# Side-chain substitutions in a minibinder against a sulfur carrier protein

The target is the sulfur carrier subunit of bacterial molybdopterin synthase. Its site combines hydrophobic strand and loop residues with polar and charged neighbours.

Target sequence: MTQLNLLGPAREAAGIGRVEVSGETVGEILDAAAERYGTEFARVLARSQVWVNSEPASRDSRVGPQDEVSVLPPVSGGCAEEPSVRSSIA

Starting binder, 69 residues: PPEKRRFMEISRLVTENPDKISDAELSRMARELQIFMHNPIFSSEDRKIMHATAIRIYDLLYENKLARQ

In silico complex, binder last:
């Protein structure tokens, strides 16, 4: 089981901020979470950056029980909205 | 380098004066940290601070949203 931290809109869509999810890669963890929390969560996740511990991660990144996967959705506000499609799921 | 200077400023403001930071500024800071995370100028020690700071920013935005309800 790997710790999944859900922040901002991801936390809102899932209804929980920290959860344990089974999987051997980031991609497996995220797919399991999307299946568990539904379509709105999956849409937020698709726009979010994903970190393993304190490092950017790709779906192929391997994870273990000592790792944390964090989902960081884009935040909007102010004048700097042009990079609204910063995908980090890959 | 301006990116490192900005990162240190964000870290300081969020740690010392979080109550003085508007939601618009917090959102900008979060976006900046997400960009900085991919910038190789930052060490792994910097990235640990950056990760903690980003989490704190998202928590502040969430708390502020609850306060408006």
């Amino acid at each position: 089981m790997t710790q999944l931290n859900l922040l901002g809109p991801a936390r809102e869509a899932a209804g929980i901020g920290r959860v344990e999810v089974s999987g051997e890669t980031v991609g497996e963890i995220l797919d399991a979470a999307a299946e568990r929390y539904g379509t709105e969560f999956a849409r937020v996740l698709a726009r979010s950056q994903v970190w393993v511990n304190s490092e950017p991660a790709s779906r192929d990144s391997r994870v273990g029980p000592q790792d944390e996967v964090s989902v960081l959705p884009p935040v909007s506000g102010g004048c700097a909205e042009e990079p609204s499609v910063r995908s980090s799921i890959a | 380098p301006p990116e490192k200077r900005r990162f240190m400023e964000i870290s300081r403001l969020v740690t010392e004066n979080p109550d003085k930071i508007s939601d618009a500024e917090l959102s900008r800071m979060a976006r900046e940290l997400q960009i900085f995370m991919h910038n190789p100028i930052f060490s792994s020690e910097d990235r640990k601070i950056m990760h903690a700071t980003a989490i704190r920013i998202y928590d502040l935005l969430y708390e502020n949203k609850l306060a408006r309800q």

Binder helix 2 lies against target Gln49, Trp51, Pro56 and Val75. Helix 3 runs from target Glu55, across Trp51, Leu7 and Leu72, to Arg11 and Glu12.

Every structure and outcome here reflects a computed prediction rather than a laboratory measurement. Each variant is made from, and compared with, the best design so far, called the reference.

## Gln34Lys

What happens when lysine replaces this helix 2 glutamine?

Result: The modelled interface improves. Lysine keeps glutamine's contact with target Gln49, reaches Leu72 and hydrogen-bonds to the Pro73 backbone. Its long chain and terminal amine plausibly suit an exposed carbonyl. This variant becomes the reference.

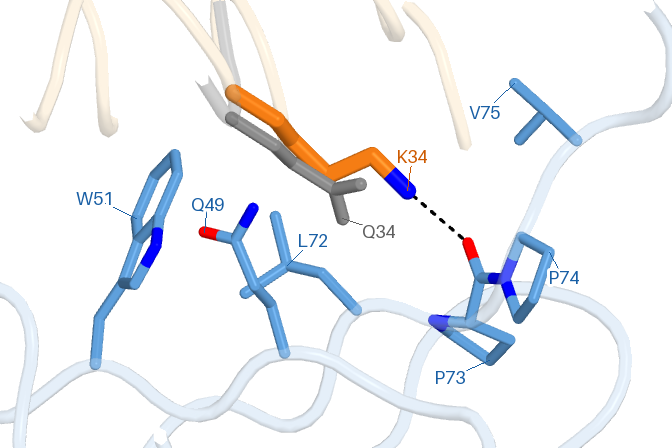
Gln34Lys, with the old side chain gray, the new one orange, and target residues including Gln49, Leu72 and Pro73 blue. Only one of the repeated predictions is pictured each time, with dashes for its possible hydrogen bonds; only those that persist from model to model count as bonds in the text.

## Lys34Gln and Lys48Arg

How does restoring glutamine fare alongside a new arginine in helix 3?

Result: The calculation disfavors the pair. Gln34 hydrogen-bonds to the target backbone at Leu72 and Pro73 but no longer packs against Leu72. Arg48 sits more closely against target Ser54, while binder Arg47 loses its salt bridge to target Glu55. Neither substitution can be blamed alone.

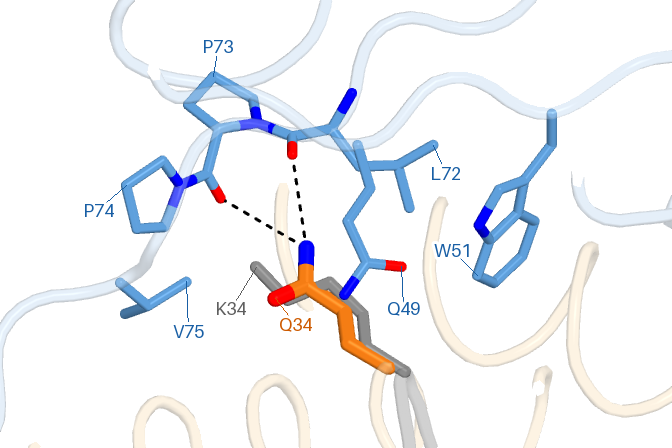
Lys34Gln beside target Gln49, Leu72 and Pro73.

## Tyr58Val

What follows from putting a small, branched side chain here in helix 3?

Result: The modelled interface deteriorates sharply. Tyrosine rests on target Leu7, Leu72, Pro73 and Val75 and hydrogen-bonds to the Pro73 backbone. With valine, probably too short to span this patch, the binder cannot be placed reliably.

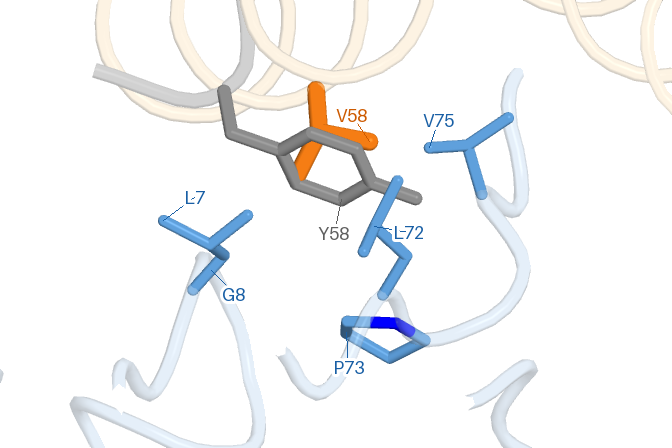
Tyr58Val among target Leu7, Leu72, Pro73 and Val75.

## Tyr58Trp

How does a larger aromatic side chain compare?

Result: It is strongly disfavored. Tryptophan touches the same target residues and keeps the hydrogen bond to Pro73, so the contacts do not explain the outcome. The ring's exact shape may matter.

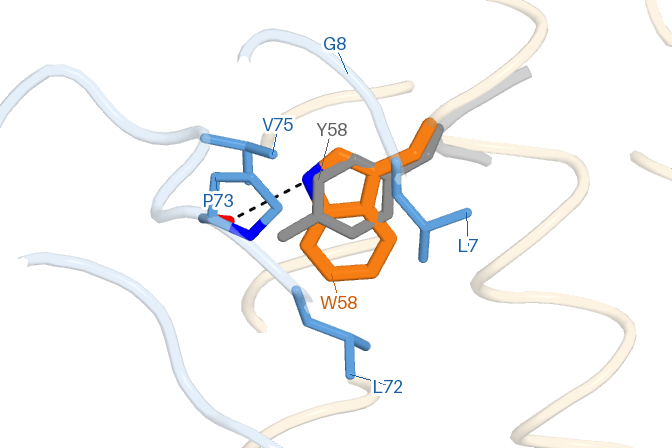
Tyr58Trp among target Leu7, Leu72, Pro73 and Val75.

## Tyr58Leu

What does leucine do in this position?

Result: The calculation ranks it far below the reference and finds no dependable binding arrangement. Leucine lacks tyrosine's flat ring and hydroxyl, suggesting that hydrophobicity alone is insufficient.

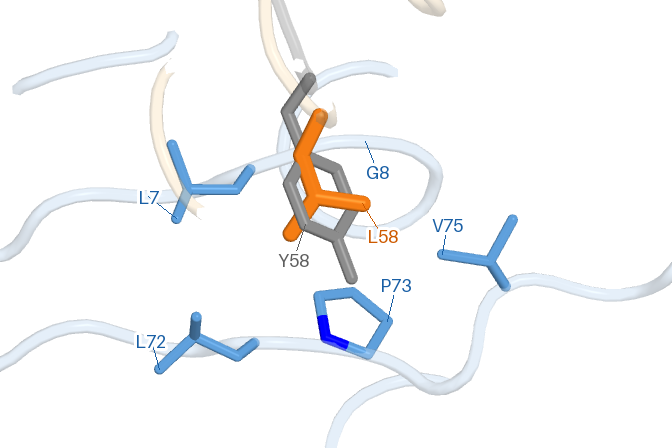
Tyr58Leu near target Leu7, Leu72 and Pro73.

## Lys34Leu and Arg47Leu

What if leucines replace a positive residue on each contacting helix?

Result: The modelled interface deteriorates. Leu34 touches target Gln49 and Leu72, and its backbone bonds to Gln49, but the hydrogen bond to Pro73 disappears. Leu47 trades the salt bridge with target Glu55 for packing against Trp51. Nearby contacts also shift, with binder His51 losing its bond to target Ser54. Added packing seems not to repay the polar losses, though the two effects cannot be separated.

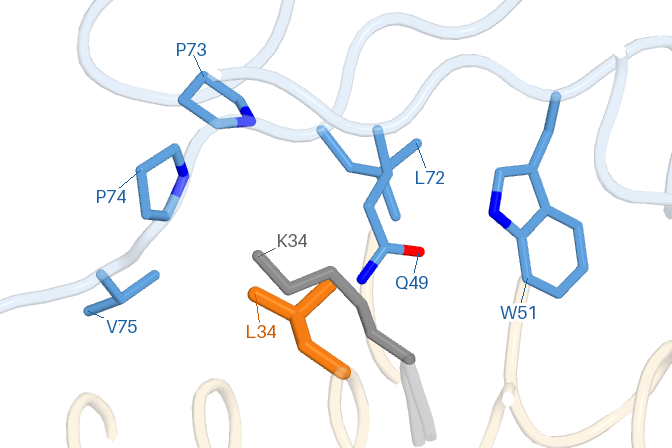
Lys34Leu beside target Gln49, Leu72 and Pro73.

## His38Tyr

How does tyrosine compare with histidine in helix 2?

Result: Tyrosine is favored by the calculation. It retains the contact with target Pro56 and adds Gln49, perhaps because its larger ring spans both. Binder Lys34 also gains a hydrogen bond to the backbone of target Leu72. The reference now carries Lys34 and Tyr38.

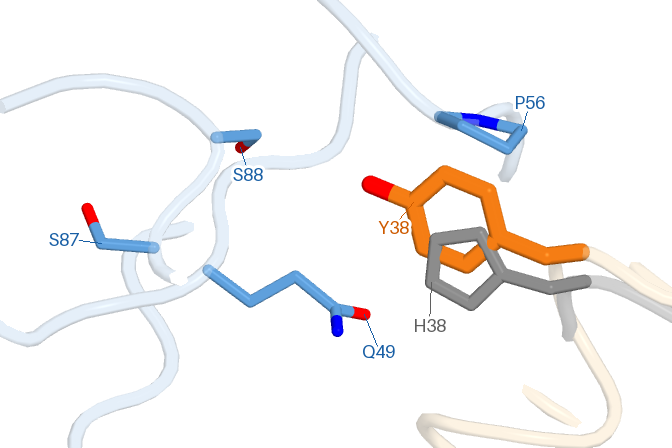
His38Tyr beside target Gln49 and Pro56.

## Tyr58Arg

What is the effect of a long, positive side chain at position 58?

Result: The modelled interface deteriorates greatly, and no trustworthy placement emerges. Arginine can donate hydrogen bonds, but its charge probably suits the nonpolar patch under tyrosine poorly.

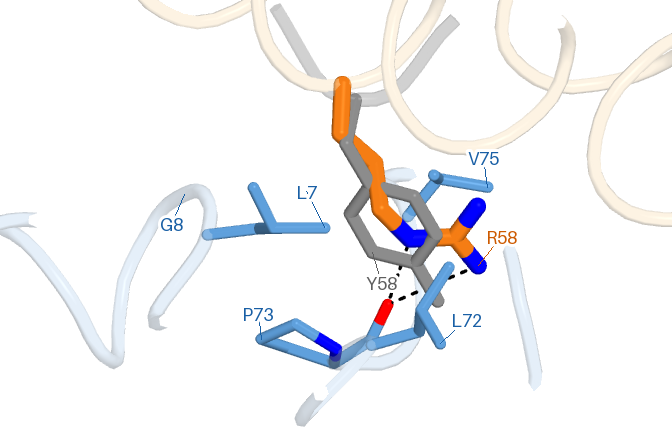
Tyr58Arg near target Leu7, Leu72 and Val75.

## Phe7Ala and Glu32Thr

What comes of shortening side chains in helices 1 and 2 together?

Result: The modelled interface improves. Neither position touches the target consistently, before or after. Elsewhere, binder Arg31 gains a hydrogen bond to the backbone of target Val75, while binder His51 loses its bond to target Ser70 and binder Asp59 its salt bridge to target Arg11. The benefit appears indirect and cannot be assigned to either substitution. Both join the reference.

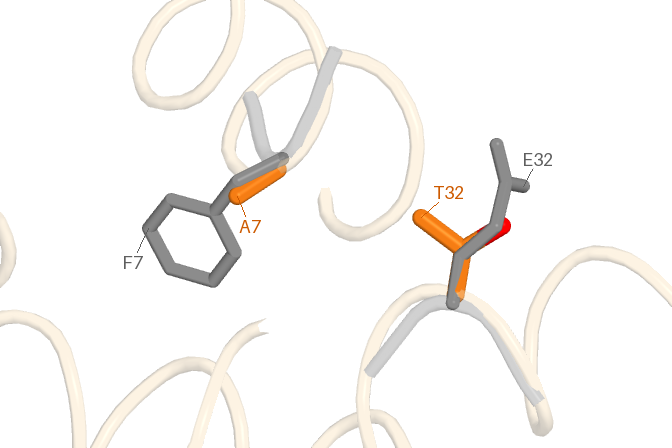
Phe7Ala and Glu32Thr, with no target residue close enough to draw.

## Ser27His

How does histidine fare in place of this helix 2 serine?

Result: It is disfavored. Both residues touch target Val75, but with histidine, binder Arg31 loses its packing and hydrogen bond there, while binder Ala30 gains contact. The added bulk may shift how the helix meets this loop.

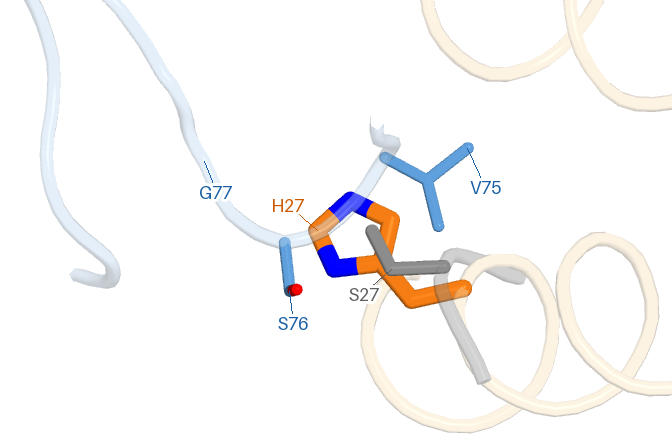
Ser27His beside target Val75, Ser76 and Gly77.

## Tyr58Leu in the current reference

How does leucine behave with Tyr38, Ala7 and Thr32 present?

Result: The calculation again strongly disfavors it. This time leucine settles against target Leu7, Leu72 and Val75, but neither touches Pro73 nor bonds to its backbone. Binder Arg31 also lets go of target Val75. Leucine apparently fills only part of tyrosine's role.

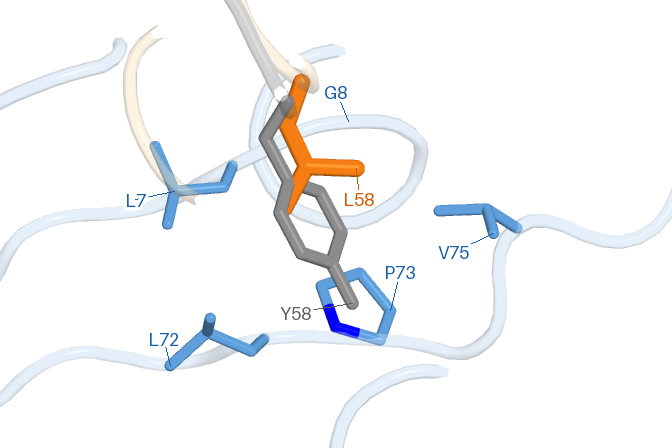
Tyr58Leu among target Leu7, Leu72, Pro73 and Val75.

## Lys34Glu

What does reversing the charge at position 34 do?

Result: The modelled interface deteriorates markedly. Glutamate still touches target Gln49 but loses the hydrogen bonds to the Leu72 and Pro73 backbone. A carboxylate cannot donate to those carbonyls and may repel them. Binder Arg31 also moves from target Val75 to Cys79.

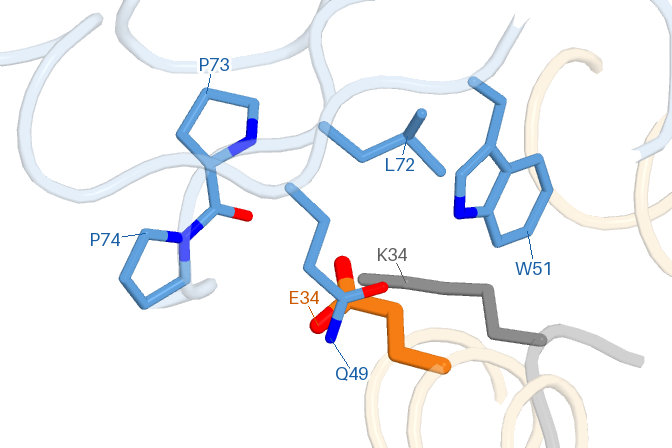
Lys34Glu beside target Gln49, Leu72 and Pro73.

## Lys48Tyr

What if an aromatic ring replaces this helix 3 lysine?

Result: The variant is disfavored. Either side chain only grazes target Ser54, so local contacts offer little explanation. Farther away, binder Tyr38 loses contact with target Arg86.

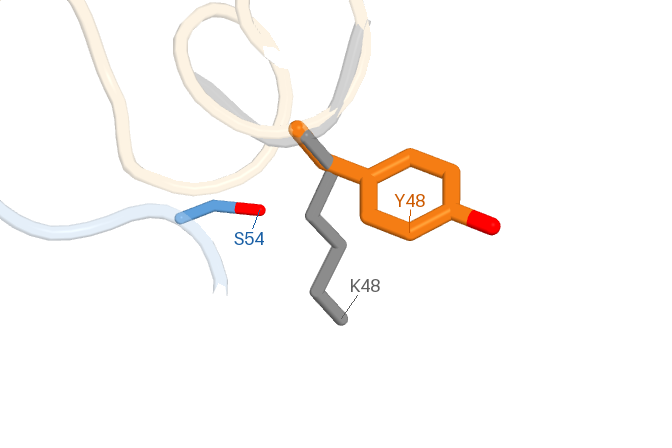
Lys48Tyr near target Ser54.

## Tyr58Met

How does flexible methionine compare with tyrosine?

Result: A large deterioration of the modelled interface follows. Like leucine, methionine reaches target Leu7, Leu72 and Val75 but loses both packing and hydrogen bonding at Pro73. Since tryptophan keeps these and is also disfavored, the preference is probably for tyrosine's particular geometry of ring and hydroxyl.

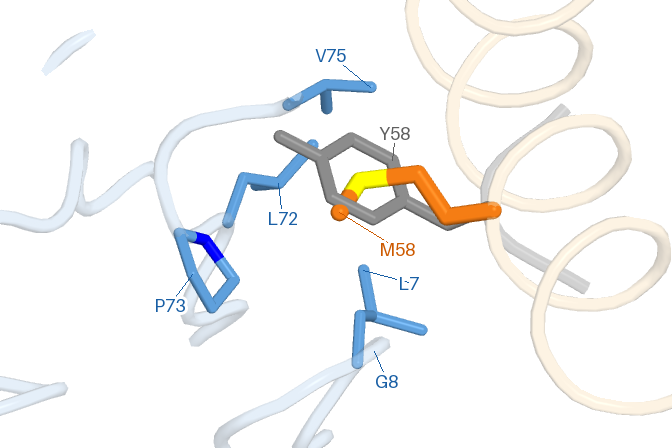
Tyr58Met among target Leu7, Leu72, Pro73 and Val75.

## Arg31Met

What happens when this helix 2 side chain stays long but loses its charge?

Result: The modelled interface is essentially unchanged in quality. Methionine gives up arginine's packing and hydrogen bond at target Val75 and meets Glu82 instead. Binder Ala30 now touches target Val75, possibly compensating. The reference keeps Arg31.

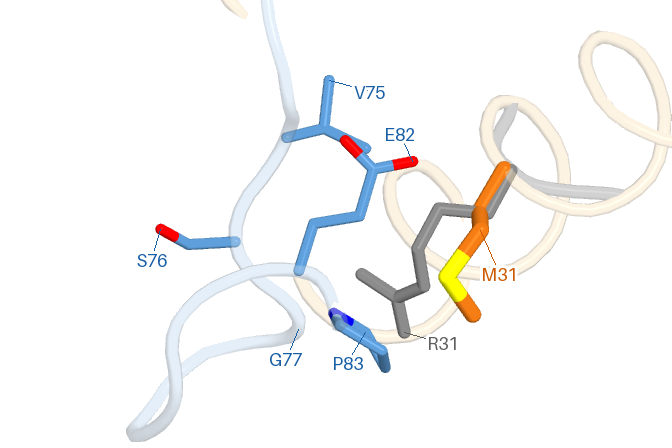
Arg31Met near target Val75 and Glu82.

## Tyr62Asp

How does a short acidic residue fare toward the end of helix 3?

Result: The calculation disfavors it. Tyrosine lies against target Arg11 and Glu12, whereas aspartate only brushes Gly8 and Arg11 and forms no salt bridge. Binder Lys65 also stops packing against target Glu12. Reach and surface area seem to count for more here than a complementary charge.

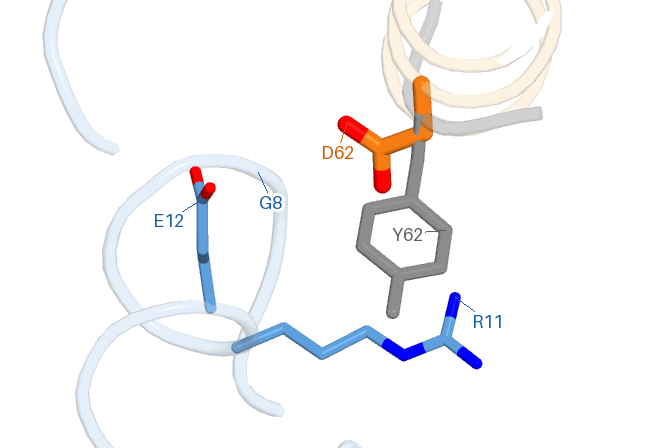
Tyr62Asp beside target Gly8, Arg11 and Glu12.

## The design with Phe7Ala, Glu32Thr, Gln34Lys and His38Tyr

The best design carries these four substitutions. The calculation favors it strongly over the start and predicts its interface with confidence.

Final sequence: PPEKRRAMEISRLVTENPDKISDAELSRMARTLKIFMYNPIFSSEDRKIMHATAIRIYDLLYENKLARQ

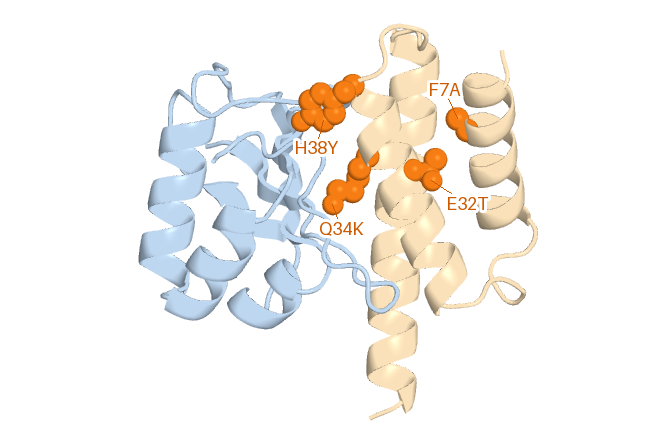
The whole complex, with the target pale blue, the binder pale orange and the substituted side chains as orange spheres.

## What this target wants from a binder

Above all, the predictions favor tyrosine at binder position 58, covering target Leu7, Leu72, Pro73 and Val75 while bonding to the backbone. They also favor lysine at 34, a long, positive donor for the backbone of target Leu72 and Pro73. Tyrosine is preferred to histidine at 38, across target Gln49 and Pro56, and to aspartate at 62, against target Arg11 and Glu12.

In the model, binder Met37, His51 and Ala54 surround target Trp51, while binder Arg47 and Lys65 form salt bridges with target Glu55 and Glu12, respectively. None of these positions is tested alone. Binder position 31 tolerates methionine, and Ala7 with Thr32 is favored as a pair.

The predictions argue most strongly against replacing binder Tyr58, even with tryptophan, or placing glutamate at 34. They also disfavor histidine at 27, tyrosine at 48, and leucines at 34 and 47 together.